Q: How does a small protein grip a helical surface crowded with arginines, dotted with acids and offering little hydrophobic area? That is the problem posed by this site on zinc resistance-associated protein from Pseudomonadota.

The target sequence is: MKTTLMKALGMLALGLMTGGAQADWNRGGPAYTQTRHQSQQIDARQDRQAERIRTARRTGQLTRSELRALMNEQHEIRAMERRFRADGVIKPREYRHLDRALDTASRHIRAEAHDRQARSAYGHPSRFN

The starting minibinder, with three helices, is: SIPGETPAERARRLAKAALREAYKELDELERAVDAGEGLDKVEEDGLDVLPAVMRILKVMPDDEELAKAEDRTYKLIMRVLAQ

A: It has to reconcile charge pairing with nonpolar packing. The complexes discussed here are modelled, and every binding outcome is a prediction rather than a measurement. All substitutions are in the binder, each made on the best design so far.

Q: Binder P61, in a loop, rests on target W25, while Y74 in helix 3 hydrogen-bonds to target N72 and lies against H75. Would P61L/Y74L strengthen the predicted grip?

A: No, it weakens it greatly, and no reliable complex emerges. Losing proline's rigidity or tyrosine's ring and hydroxyl could each be responsible.

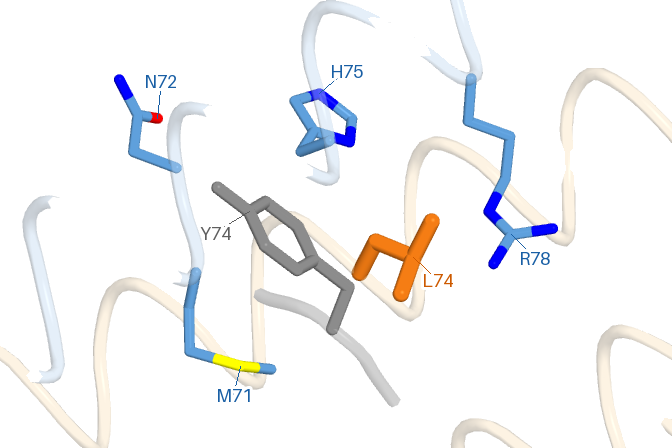
Y74L is shown near target M71, N72, H75 and R78, with the old side chain gray, the new one orange and target residues blue. Here and below, any dashes link polar atoms that lie close in one sampled model; a bond that most other predictions lack is treated as absent in the text.

Q: A11 in helix 1 grazes target G15, and V80 in helix 3 makes a backbone hydrogen bond to target R64. How would you characterise A11G/V80L?

A: Unfavourable: predicted binding suffers. L80 keeps that bond and G11 brushes target L16, but packing on target L67 and W25 is lost elsewhere. Glycine may destabilise the helix.

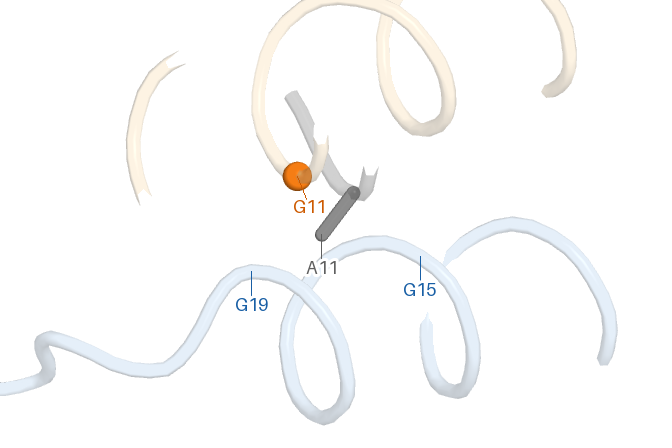
A11G is shown near target G15 and G19, with the old binder overlaid on the new pose.

Q: E25 in helix 1 touches target T4. E43 in helix 2 pairs with target R57 and R64 and touches L67. Is E25I/E43K a stronger or weaker candidate?

A: Weaker, the prediction suggests. The binder shifts, I25 meets target K2 and L5, and K43 sits near target R64. Replacing salt bridges with repulsion is the likely cost.

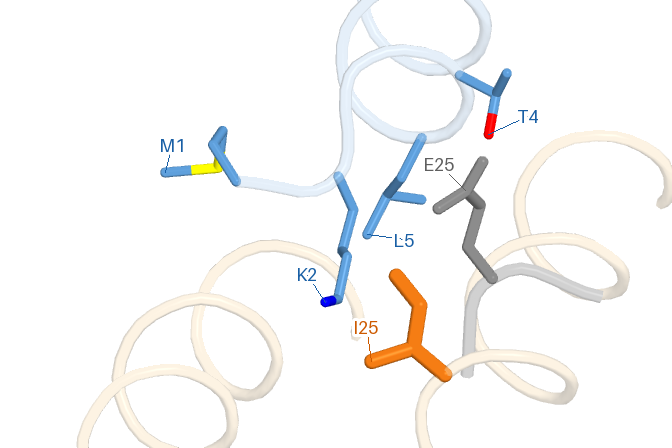
E25I is shown with target M1, K2, T4 and L5.

Q: In helix 2, L47 lies against target R54, L67 and M71, and D48 pairs with target K2 and R54. A82 grazes target R68. Is L47Q/D48T/A82F predicted to beat the best design so far?

A: No, it is weaker. In a shifted pose, F82 meets target R64 and R68, but T48 loses the salt bridges and Q47 only skims target R57 and M71. Polar glutamine probably suits this hydrophobic patch poorly.

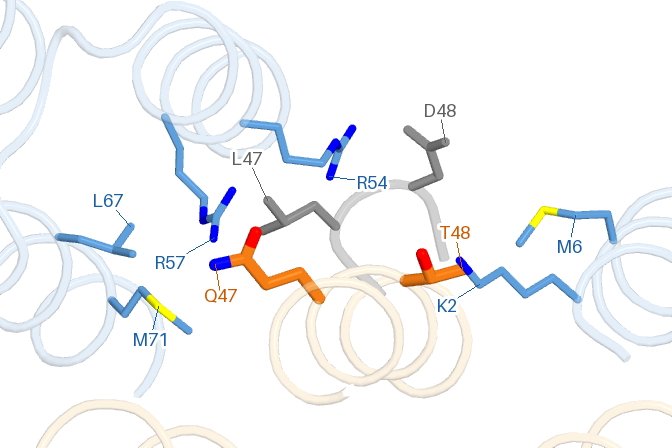
L47Q and D48T are shown with target K2, R54, R57, L67 and M71.

Q: In helix 2, L50 grazes target M71 and K58 touches target D43. Would L50K/K58R tighten the modelled grip?

A: No, it stays roughly where it was. K50 remains peripheral. R58 of the binder pairs with target D43 and D47 but approaches target R78, so attraction and repulsion may cancel.

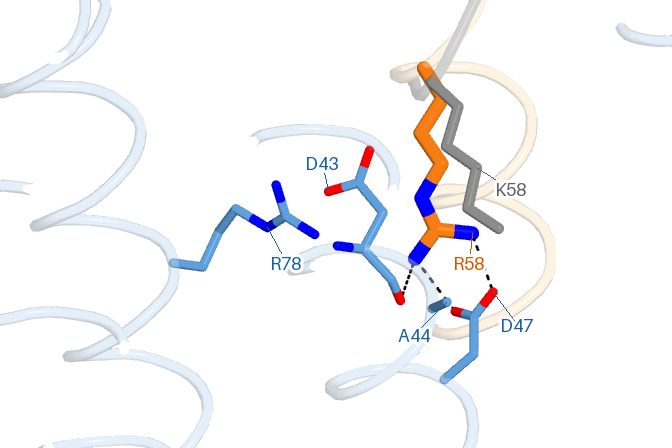
K58R is shown with target D43, A44, D47 and R78.

Q: Binder D45 touches target K2, and D48 has its salt bridges to target K2 and R54. What is the effect of D45E/D48W?

A: Neutral: computed binding is unaltered. E45 touches target T3, and W48 lies on target M6 and R54. A broad ring against arginine may compensate for the lost charge pairs.

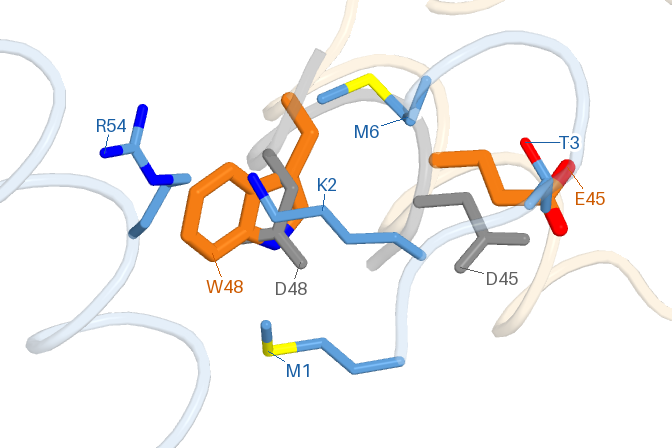
D45E and D48W are shown with target K2, T3, M6 and R54.

Q: Binder E25 touches target T4, and M78 in helix 3 leans on target R68. Would E25D/M78L be stronger or weaker?

A: Stronger in the prediction, so both carry forward. The pose shifts, D25 hydrogen-bonds to target T4 and the backbone of T4 and L5, and L78 spans target R68, M71 and N72. Either the shorter acid's hydrogen bonds or leucine's wider packing could account for it.

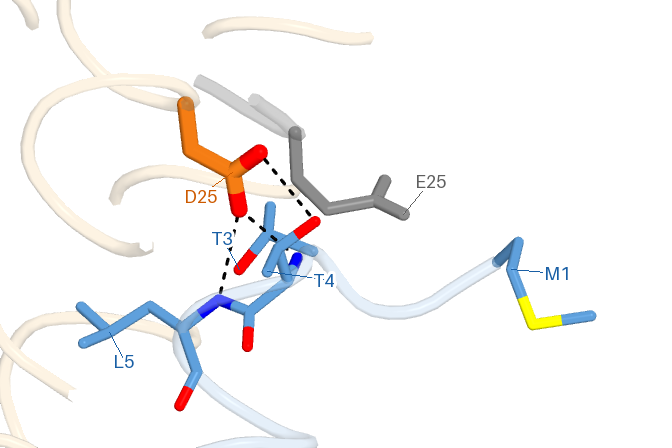
E25D is shown with target M1, T3, T4 and L5.

Q: In helix 1, P7 rests on target G19 and A18 on target A8. Is P7S/A18F a stronger predicted binder?

A: No, equivalent. S7 skims target G20 and F18 finds target L9, while nearby contacts with target T3, T4 and L5 fall away. It looks like an even trade.

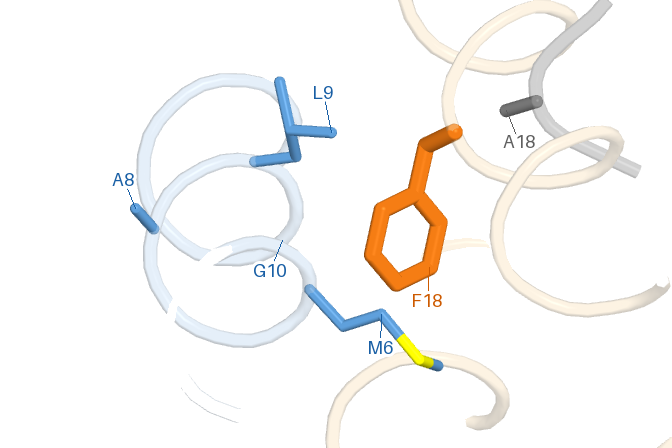
A18F is shown with target M6, A8, L9 and G10.

Q: Binder V49 touches target L5, Y74 now lies against target M71, Q74, H75 and R78, and L81 against target R64, L67 and R68. Would V49A/Y74F/L81I strengthen predicted binding?

A: No, it weakens the grip. A49 touches target M6, F74 keeps the same partners, and I81 adds target M71. These contacts leave the loss unexplained, though isoleucine's lower helix preference or the missing hydroxyl might contribute.

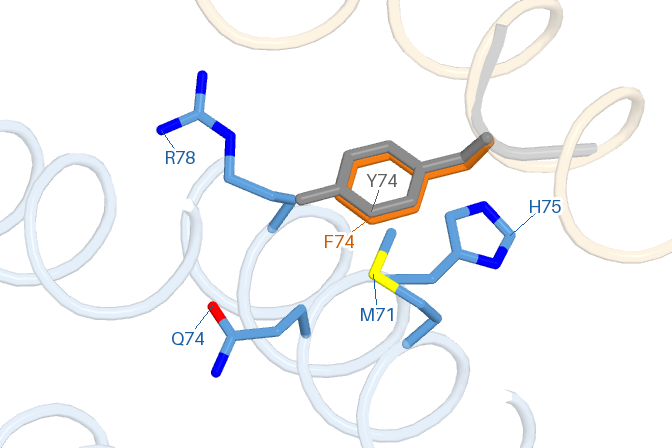
Y74F is shown with target M71, Q74, H75 and R78.

Q: Binder L50 grazes target M71, and V59, ending helix 2, touches target L16. How would you describe the effect of L50F/V59A?

A: Very unfavourable: modelled binding suffers badly. F50 settles on target M71 and A59 makes a backbone hydrogen bond with target A23, but the binder shifts and helix 1 loses its hold on target T4, A8 and G19. The bulky ring or the missing valine might cause that movement.

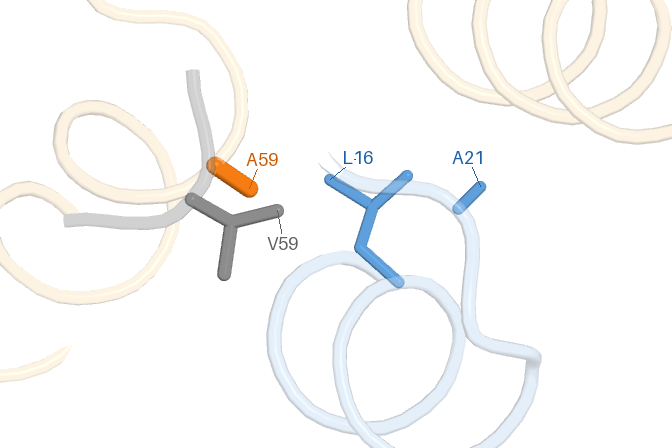
V59A is shown with target L16 and A21.

Q: Binder L50 and L57 only brush target M71 and R78, respectively. Is L50I/L57F a stronger or weaker candidate?

A: Neither; the prediction is equivalent. I50 still just reaches target M71, and F57 skims target D43 and R78. Neither side chain appears to bury much.

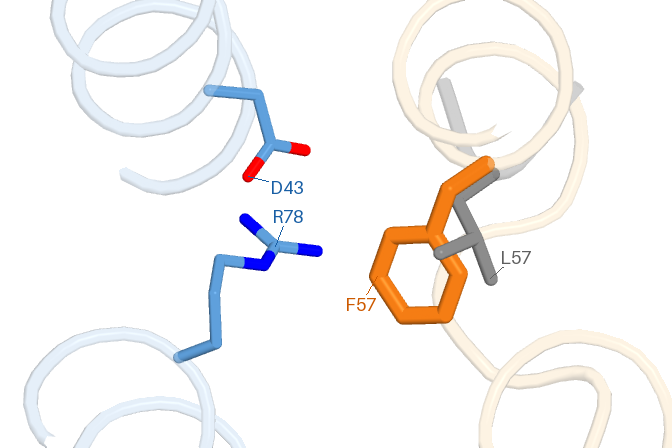
L57F is shown with target D43 and R78.

Q: P51, within helix 2, touches target R54, and binder A82 touches target R68. Is P51F/A82S predicted to outdo the best design so far?

A: Yes, it is stronger, and both are kept. F51 spreads across target A50, E51 and R54, while S82 hardly reaches target R68. The likelier contributor is P51F, which covers the nonpolar stems of charged side chains and removes a proline from a helix.

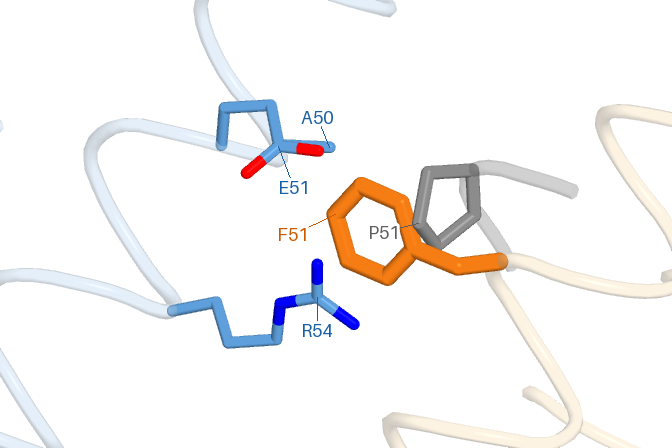
P51F is shown with target A50, E51 and R54.

Q: Binder E21 touches target T4 and L5, L57 grazes target R78, and P61 grazes target R85. Would E21Q/L57K/P61R strengthen the grip in the model?

A: Yes, it strengthens predicted binding, and all three carry forward. Q21 has no lasting contact, but K57 and R61 both pair with target D43, and R61 also lies on target Q40. Engaging that acid plausibly outweighs K57's closeness to target R78.

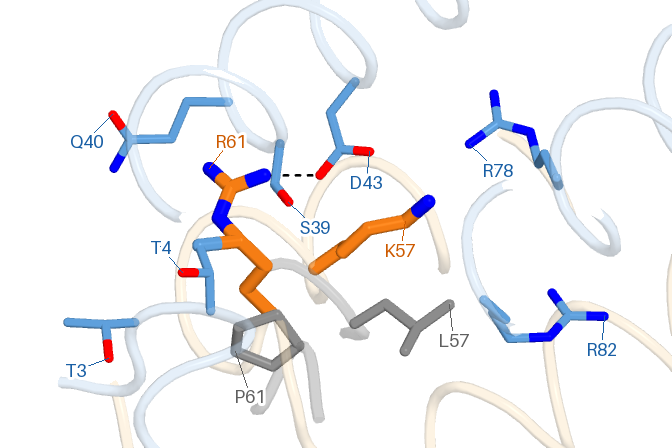
L57K and P61R are shown with target S39, Q40, D43, R78 and R82.

Q: In helix 3, A67 grazes target R82, while L81 lies against target R64, L67 and R68, with a backbone hydrogen bond to R64. What does A67M/L81Y do?

A: It is neutral: predicted binding is unaltered. M67 reaches target R82, and Y81 trades target R64 for M71. The added bulk seems to redistribute contacts without net benefit.

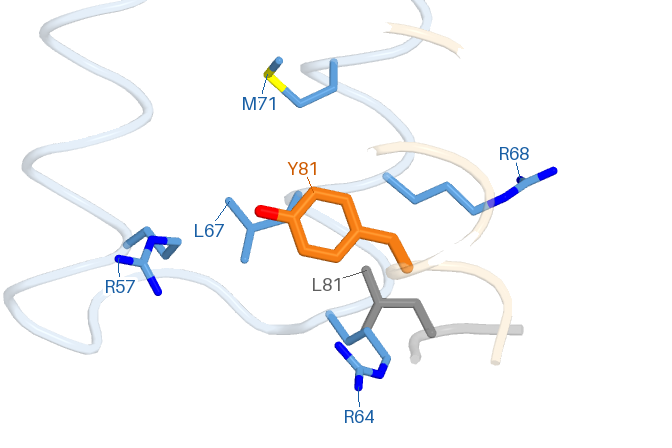
L81Y is shown with target R57, R64, L67, R68 and M71.

Q: Binder A8 has no lasting contact, and E70 in helix 3 pairs with target R78 and R82. Would A8E/E70F be stronger or weaker?

A: Neither, by the prediction. E8 brushes target G20 and A21, and F70 keeps the packing on target R78 without the salt bridges. New bonds from binder K57 to target Q46 and E81 may compensate.

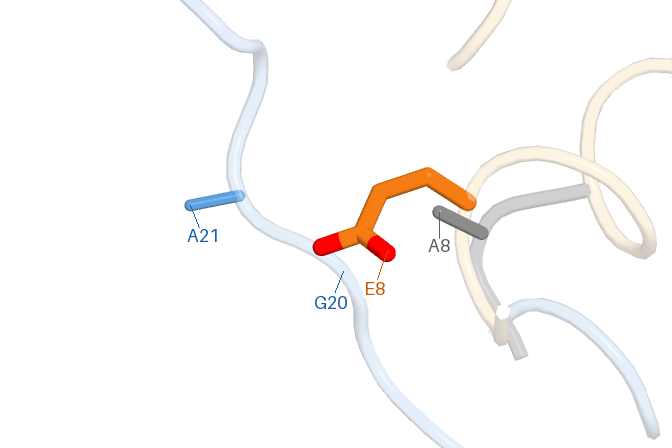
A8E is shown near target G20 and A21, with the old binder overlaid on the new pose.

Q: Neither A15 nor V59 of the binder now holds a steady target contact. Is A15L/V59I a stronger predicted binder?

A: No, weaker. L15 still finds no partner, and I59 gains target A13 and L16, so the contacts do not explain the result. Larger side chains might crowd the binder's own fold.

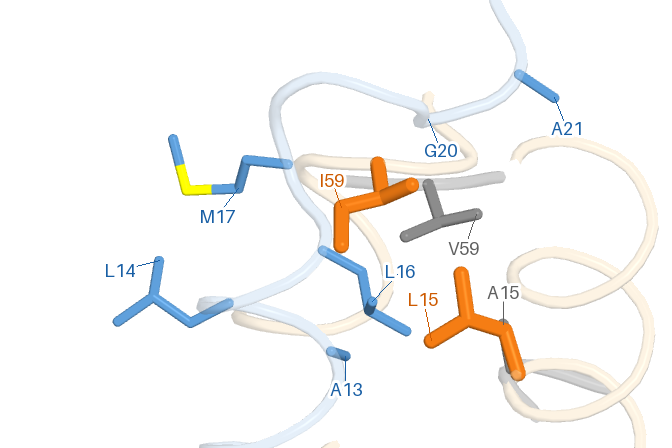
A15L and V59I are shown near target A13, L16 and M17, with the old binder overlaid on the new pose.

Q: Binder K58 pairs with target D47, R61 pairs with target D43 and touches Q40, and D71 bonds to target H75 and R82. Would K58Q/R61L/D71H strengthen the computed grip?

A: No, it weakens it severely. Q58 only skims target D47 and its surroundings, L61 moves to target R36, S39 and R85, and H71 keeps just the hydrogen bond to target H75. Each loses its salt bridge, probably a collective cost, and binder F51 also slips off target A50 and R54.

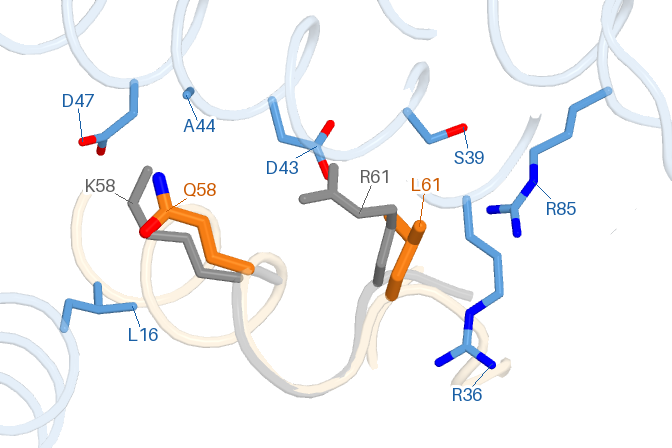
K58Q and R61L are shown near target R36, S39, D43, D47 and R85, with the old binder overlaid on the new pose.

Q: Binder F51 covers target A50, E51 and R54, and I77 in helix 3 touches target M71. How would you characterise F51R/I77F?

A: Very unfavourable: predicted binding drops sharply. R51 pairs with target E51 but crowds the like-charged R54. F77 stays on target M71, while the pose shifts and binder L47 leaves that methionine. Repulsion, extra bulk or both may be responsible.

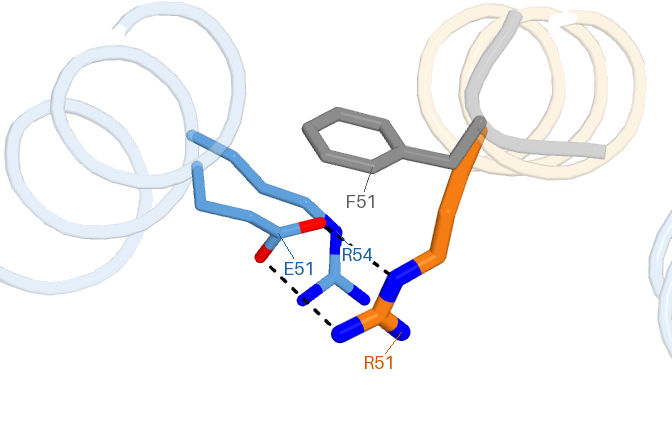
F51R is shown near target E51 and R54, with the old binder overlaid on the new pose.

Q: Again, binder A8 has no steady partner and F51 covers target A50, E51 and R54. Is A8E/F51L a stronger or weaker candidate?

A: Neither; it is predicted to be equivalent. E8 makes no lasting contact, and L51 covers the same residues as the ring did. The position seems to need nonpolar bulk rather than aromaticity.

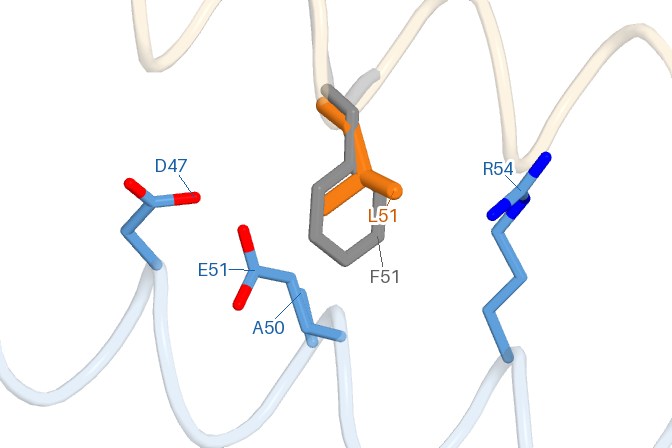
F51L is shown near target D47, A50, E51 and R54, with the old binder overlaid on the new pose.

Q: Which design is best overall?

A: The one carrying E21Q/E25D/P51F/L57K/P61R/M78L/A82S, which has a confidently modelled interface and is predicted to bind far better than the start.

Its sequence is: SIPGETPAERARRLAKAALRQAYKDLDELERAVDAGEGLDKVEEDGLDVLFAVMRIKKVMRDDEELAKAEDRTYKLILRVLSQ

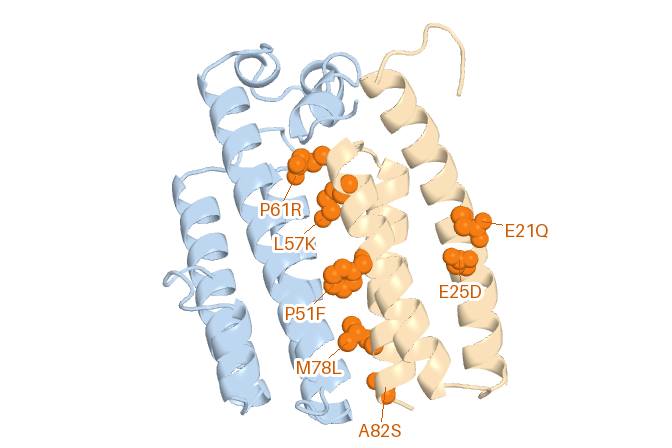
The whole final complex is shown with the target pale blue, the binder pale orange and side chains differing from the start as orange spheres.

Q: What does this target want from a binder?

A: The predictions favour an interface carried by helices 2 and 3 and their connecting loop, though substitutions came in groups, so individual roles are inferred. Binder L47, Y74, I77, L78 and L81 supply packing around target L67, R68, M71 and H75. Position 51 suits phenylalanine or leucine over target A50, E51 and R54.

Around that packing, the predictions favour matched charges. Binder K57, K58 and R61 face target D43 and D47. Binder E43 faces target R57, and D71 faces target R82. The acids at binder positions 48 and 70 also pair with arginines, but designs with aromatic rings there are predicted to do about as well.

They disfavour positive charge at binder positions 43 and 51, a polar residue at 47, and removing several salt bridges together. Keeping Y74 and a modest side chain at 77 looks prudent, and extra bulk in helix 1 brings no predicted gain.